Side-chain chemistry of a minibinder against an HxlR family regulator

How can a small protein cover greasy side chains, pair with exposed backbone and accommodate a cluster of positive charges, all at once? That was the problem posed by this site on a bacterial HxlR family transcriptional regulator, where hydrophobic helices, a glycine-containing loop and a stretch rich in lysine and arginine lay close together.

The target sequence was: MKTHSELGNPVHIAMSLIGGRWKGEILFQLMDHGMLRFAEMQRLIPGISQKMLTRQLRALEHDGLVRRLVYPQVPPKVEYSLTDTGRTLQPVLTALRDWGKDHGAPRVGKILSAENPLSGETPNPE

The starting minibinder, with 64 residues and three helices, was: SEFTEEDEEEERENKQIIKRGIELAERGYTVEELLEMLENAKDEFEKFTAINALMYYVLEPLLN

Predicted structure:
């Protein structure tokens, strides 16, 4: 018999960790680039404020998906990357991107590309 | 830590986007209906709710 609680449903769990407005795109950018400084990430995610990006990175760090690395130099260099746990999400993130490219972009292309983790790419003007 | 009342409200909205996205998918809104909702969304909440519902449909065959 297939019976699920919300806490046991793997789709619900995954969405609690990577869903919402910004986390998917943050994770896509880290997957694609390996590591990024804060300002680089903000430039790659149109519309996100500095305050919002800070909050989202803090939440992802708390959930064990993103790591913040501080290098001891002057001025200090701070970089963000996926943890080992975060990298296990790569097949999931790839599936979301591939689906968005196959189904979302043909129908709602620029809206999905500009503001949607399902696109996984920057907008393409054609 | 710089958490404020606005920060807490925005976090609640993010959780509501996830919850509503799951509800739409589980109520049986189709992928076509969700894409139409996304195209016609009037605000960011409607937009991301539809996006999260579409995520559900991508994740389900992958994780189950």
């Amino acid at each position: 018999m297939k019976t699920h609680s919300e806490l046991g449903n793997p789709v619900h769990i995954a969405m609690s960790l990577i869903g919402g407005r910004w986390k998917g795109e943050i994770l896509f950018q880290l997957m694609d680039h390996g590591m990024l400084r804060f300002a680089e990430m903000q430039r790659l995610i149109p519309g996100i404020s500095q305050k919002m990006l800070t909050r989202q990175l803090r939440a992802l760090e708390h959930d064990g998906l993103v790591r913040r690395l501080v290098y001891p130099q002057v001025p200090p260099k701070v970089e963000y990357s996926l943890t080992d746990t975060g990298r296990t999400l790569q097949p999931v993130l790839t599936a979301l991107r591939d689906w968005g490219k196959d189904h979302g972009a043909p129908r709602v292309g620029k809206i999905l590309s500009a503001e949607n983790p399902l696109s996984g790419e920057t907008p393409n003007p054609e | 830590s710089e958490f404020t009342e606005e920060d807490e409200e925005e976090e609640r909205e993010n959780k509501q986007i996830i919850k509503r996205g799951i509800e739409l998918a589980e109520r049986g809104y189709t992928v076509e209906e969700l894409l139409e909702m996304l195209e016609n969304a009037k605000d960011e909440f409607e937009k991301f709710t539809a996006i999260n519902a579409l995520m559900y449909y991508v994740l389900e065959p992958l994780l189950n």

All the structures and binding effects that follow came from computation, and none was measured. Each mutant was made from the current lead, the best design up to that point, and compared with it. Substitutions always refer to the binder.

The first mutant combined T4S with K47F and ranked worse. On binder helix 3, Lys47 had formed a salt bridge with target Glu115, whereas phenylalanine found no lasting partner. Thr4 had made no stable contact, and serine only grazed target Lys51. Since the substitutions came together, neither could be blamed alone.

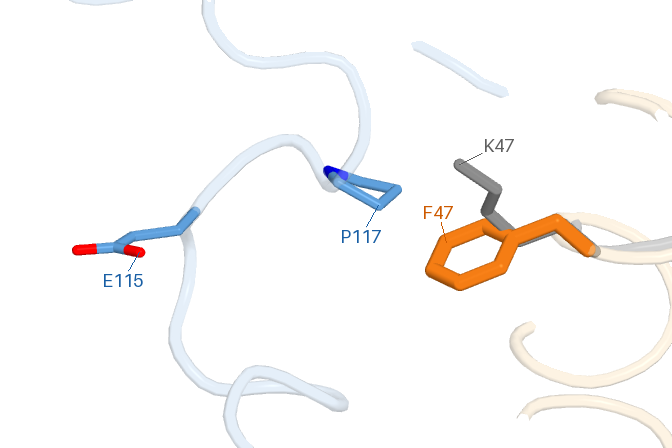
K47F is shown near target Glu115 and Pro117, with the old side chain in gray, the new one in orange and target residues in blue. In every panel, a dashed line is a polar contact in that particular model; a bond that most other predictions lack is treated as absent in the text.

L62V was computed to be unfavorable. Binder Leu62, late in helix 3, had rested against target Val92, while valine merely brushed Ala95. Valine is a carbon shorter and probably lacked the reach for this hydrophobic patch.

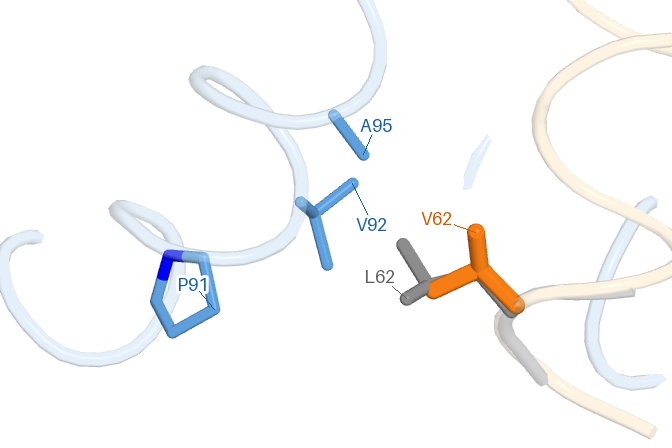
L62V is shown with target Pro91, Val92 and Ala95.

With L54Y, the modelled interface improved. Leu54 on binder helix 3 had lain against target Trp99 and Leu118; tyrosine kept Trp99 and exchanged Leu118 for Leu96. Its neighbors adjusted too: binder Leu35 reached target His103, binder Leu38 met Trp99, and binder Val58 moved from Leu96 and Trp99 to Val92. The broad aromatic ring may have fitted the surface beside the tryptophan better. This mutant became the current lead.

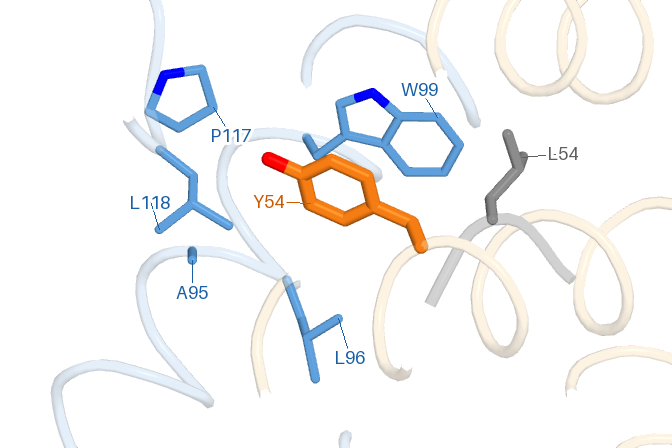
L54Y is shown among target Ala95, Leu96, Trp99 and Leu118.

N52S ranked far worse than that lead. Asn52 on binder helix 3 had nestled against target Met15 and Gly20 and hydrogen-bonded to the Gly20 backbone. Serine retained only a glancing contact with Met15, and the salt bridge from binder Glu39 to target Arg107 also disappeared. Glycine leaves its backbone accessible, but serine was presumably too short to reach it.

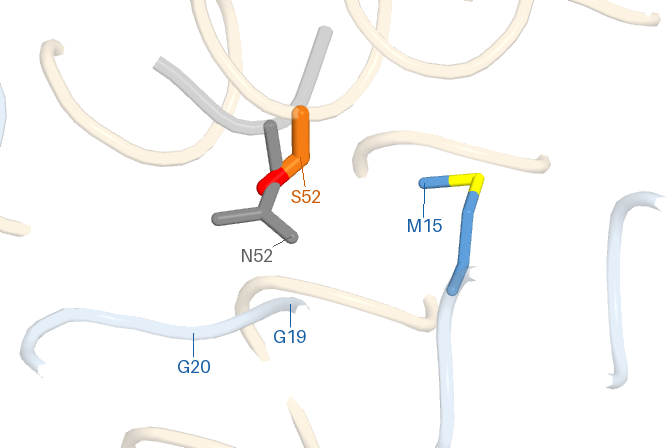
N52S is shown beside target Met15, Gly19 and Gly20.

K47T was computed to be strongly unfavorable, and the binder could no longer be placed reliably. In the current lead, Lys47 had no persistent target partner, so the contacts did not explain the result. One possibility was that threonine, which branches close to the backbone, suited helix 3 poorly.

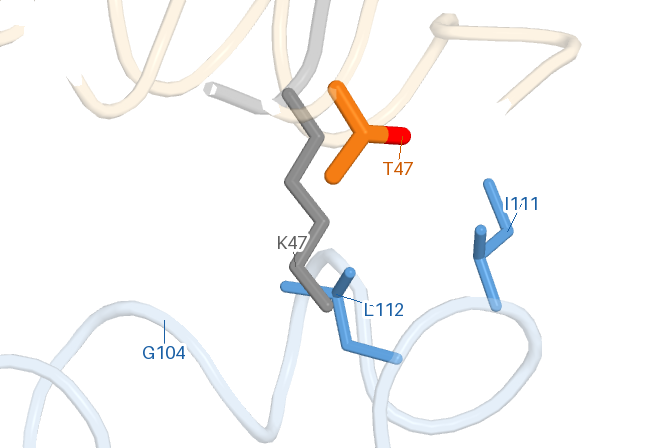
K47T is shown with target Gly104, Ile111 and Leu112.

When I18F was paired with V58F, the modelled interface deteriorated sharply. Binder Ile18 on helix 1 had covered target Met15, Gly19 and Gly20, and binder Val58 on helix 3 had touched target Val92 and Ala95. The mutant had no dependable binding geometry. Either larger ring might have crowded a close-fitting surface.

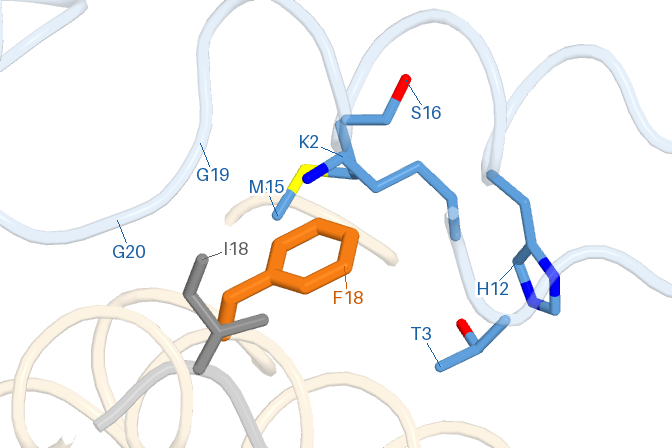
I18F is shown amid target residues including His12, Met15, Gly19 and Gly20.

V58S together with L63V left the ranking essentially unchanged. Binder Ser58 still touched target Val92, though no longer Ala95, and binder Val63 kept the leucine's contacts with target Pro10 and Val11. Binder Leu59 gained target Met15 and Ile18, while binder Glu39 lost its salt bridge to Arg107. Gains and losses may have balanced, and the pair was not carried forward.

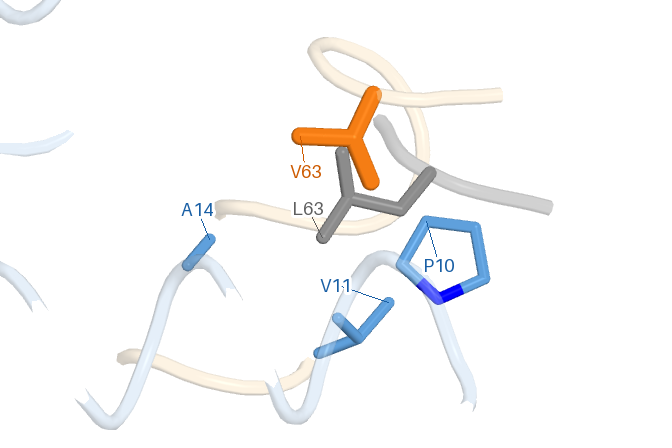
L63V is shown next to target Pro10, Val11 and Ala14.

The D7Q mutant was predicted to bind more weakly. Asp7 on binder helix 1 had leaned on target Lys51 and made a backbone hydrogen bond with target Arg55; glutamine simply lay against Arg55. Removing a negative charge beside these basic residues probably cost some electrostatic attraction, along with the hydrogen bond.

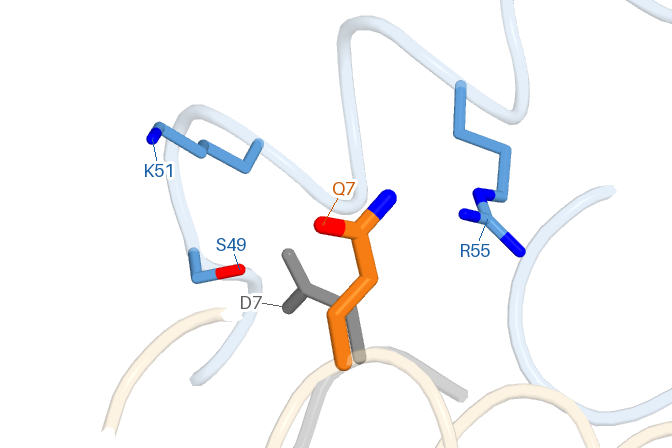
D7Q is shown with target Ser49, Lys51 and Arg55.

Combining K47N and L59F gave a mutant that ranked far worse, with no trustworthy placement on the target. Binder Leu59 had sat among target Val11, Ala14 and Val92, where phenylalanine may have been too bulky. Yet replacing binder Lys47 alone had already been costly despite its lack of a partner, so the asparagine could equally have been responsible.

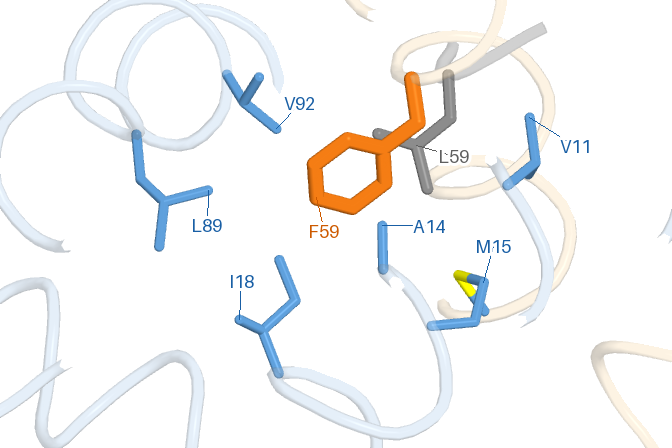
L59F is shown among target Val11, Ala14, Met15 and Val92.

E11Q was computed to be unfavorable. Glu11 on binder helix 1 had only skimmed target Met52, Arg55 and Gln56. Glutamine lay against Arg55 and hydrogen-bonded to it, and binder Phe3 reached that arginine too. The added contacts did not account for the decline; perhaps negative charge near this basic helix mattered more.

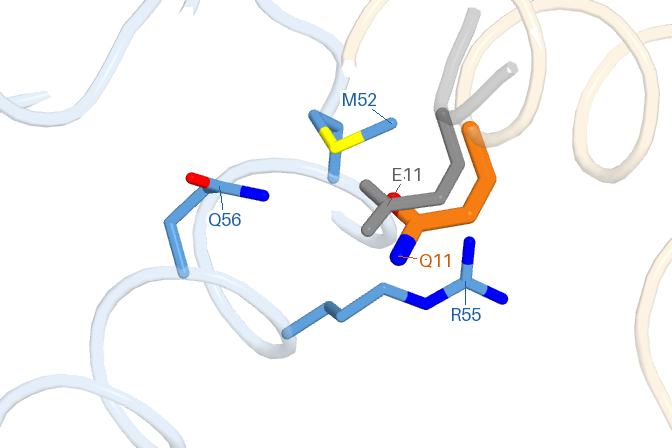
E11Q is shown beside target Met52, Arg55 and Gln56.

With L38V and L63G, the modelled interface deteriorated severely, and the binder's position became uncertain. Leu38 on binder helix 2 had contacted target Trp99, and binder Leu63 had covered target Pro10 and Val11. Valine shortened one side chain, while glycine removed the other and may have loosened the end of helix 3. Their effects could not be separated.

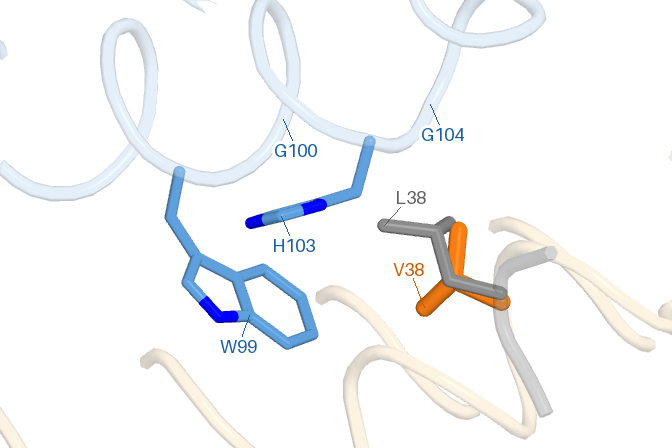
L38V is shown near target Trp99 and His103, with the mutant laid onto the earlier design's pose.

E39Q plus N52Q ranked far worse. On binder helix 2, the salt bridge from Glu39 to target Arg107 dwindled to a faint touch. Binder Gln52 kept the hydrogen bond to the target Gly20 backbone but traded Met15 for Gly19. Binder Glu10 gained target Trp22, while binder Ile17 and Glu44 lost their packing against Gly20 and Arg21, respectively. The longer amide may have disturbed the fit around the loop, although the lost charge could also have contributed.

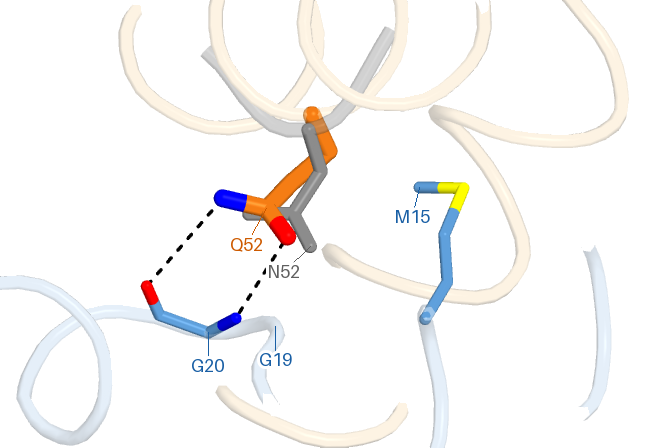
N52Q is shown with target Met15, Gly19 and Gly20.

The mutant carrying I18W and N64D was predicted to bind much more weakly, and no credible arrangement emerged for it. The binder's terminal Asn64 had hardly engaged target Pro10 and Val11, whereas binder Ile18 had fitted against Met15, Gly19 and Gly20. Crowding by tryptophan would agree with the earlier phenylalanine result, but neither ring was tested alone.

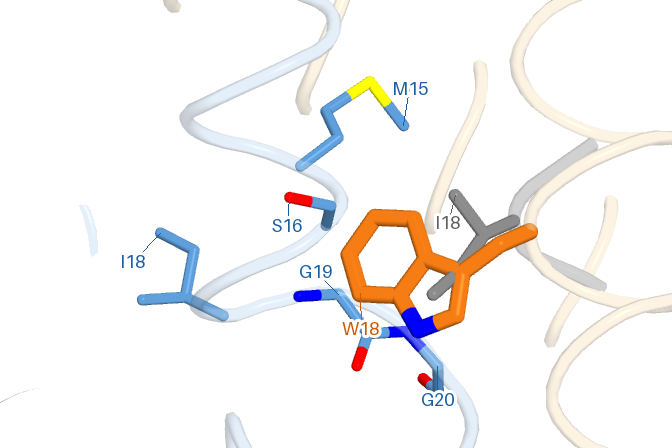
I18W is shown near target Met15, Gly19 and Gly20, with the mutant laid onto the earlier design's pose.

I17Q was computed to be highly unfavorable and left the docking unresolved. Ile17 on binder helix 1 had rested on target Gly20. A nonpolar side chain can lie snugly over glycine, and flexible, polar glutamine was probably a poor replacement for that cover.

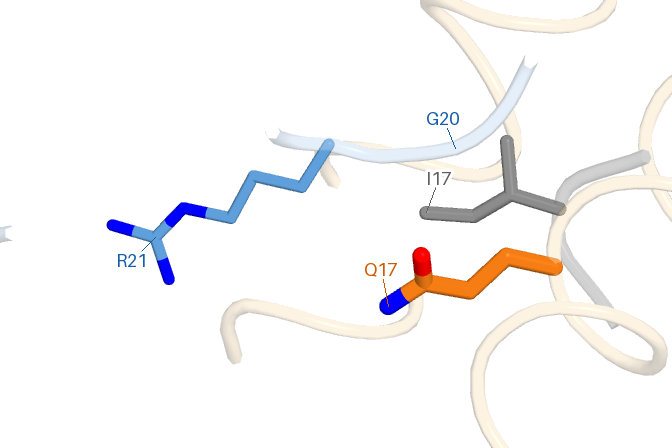
I17Q is shown beside target Gly20 and Arg21.

E10V with L38E ranked better, and the binder shifted on the target. Glu10 on binder helix 1 had touched target Met52; valine instead met Arg55 and made a backbone hydrogen bond with Arg21. Binder Glu38 gave up the leucine's contact with target Trp99 and found no stable replacement. Near the binder's amino terminus, Glu2 gained a backbone hydrogen bond with target Arg58, and Phe3 settled against Arg58 and Ala59. Meanwhile, binder Glu26, Val58 and Leu59 lost contacts with target His12, Val92 and Ala14, respectively. The benefit may have come from closer engagement of the basic helix, though neither substitution could be credited alone. Both entered the current lead.

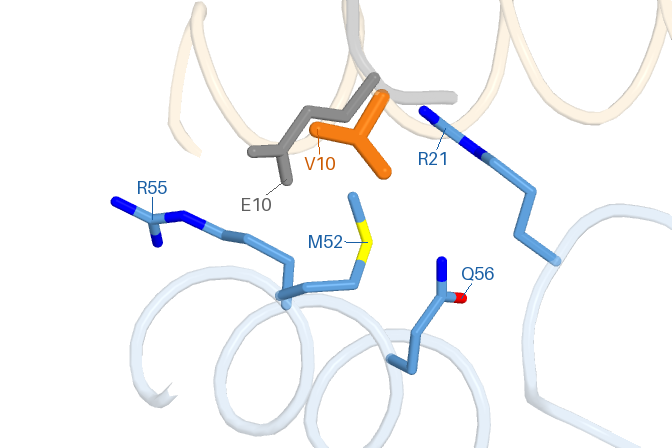
E10V is shown with target Arg21, Met52, Arg55 and Gln56, with the old binder laid onto the new pose.

On introducing E60P, the modelled interface deteriorated drastically, leaving no well-defined complex. Binder Glu60 had lain against target Val11. Proline lacks the backbone amide hydrogen used in helical hydrogen bonds, so it probably distorted this part of helix 3.

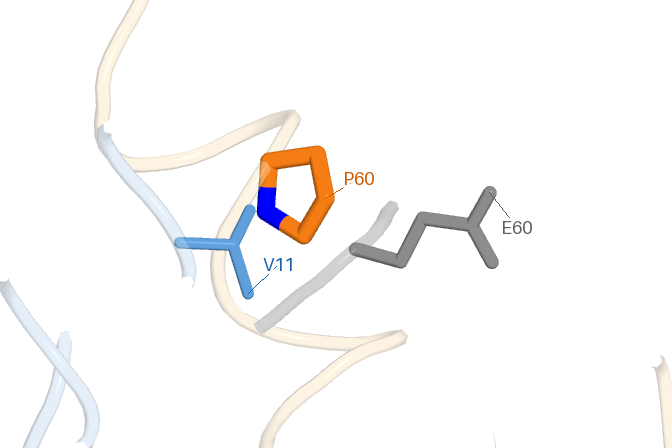
E60P is shown next to target Val11.

F3Y combined with E44A ranked far worse. Binder Phe3 had spanned target Arg58, Ala59 and His62, but tyrosine kept only His62. Glu44 on binder helix 3 had formed a salt bridge with target Arg21 and a hydrogen bond with Trp22, whereas alanine scarcely reached Arg21. Binder Val10 also lost its backbone hydrogen bond, although binder Asn52 gained packing against target Gly20. Losses at either substituted position could have caused the decline.

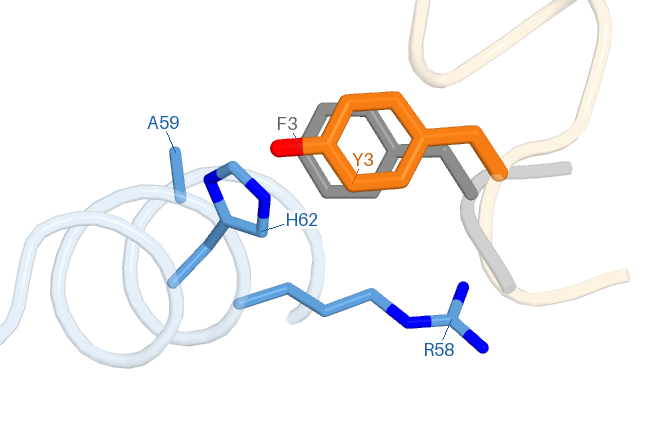
F3Y is shown with target Arg58, Ala59 and His62.

The best design overall therefore carried E10V, L38E and L54Y. It ranked far better than the starting design, and its interface was predicted with confidence.

Its sequence was: SEFTEEDEEVERENKQIIKRGIELAERGYTVEELLEMEENAKDEFEKFTAINAYMYYVLEPLLN

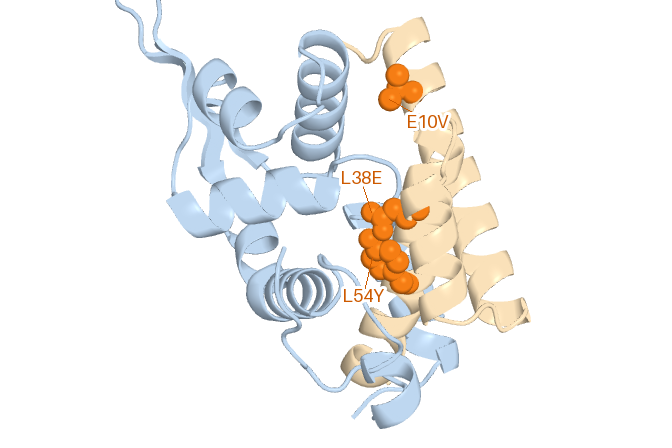
The whole final complex is shown with the target in pale blue, the binder in pale orange and the side chains that differ from the start as orange spheres.

What, then, did this target want? At its glycine loop, the predictions favored a binder with nonpolar Ile17 and with Asn52, whose amide reached the Gly20 backbone. Binder Ile18 and Glu44 also engaged this loop, though the evidence for them came from paired substitutions. Along the hydrophobic helices, the predictions favored binder Tyr54 against target Trp99 and a leucine's reach at binder position 62, with Met55, Val58 and Leu59 filling in between. Facing the basic helix, they favored acidic Asp7 and Glu11, which both formed salt bridges in the final model, with Phe3 packed nearby. Valine at position 10 was favored jointly with glutamate at 38.

The predictions argued against shortening binder residues 52 or 62, neutralizing 7 or 11, making 17 polar, putting proline at 60, or replacing Lys47 merely because it looked idle. More tentatively, they also disfavored bulky aromatic rings at 18, 58 and 59.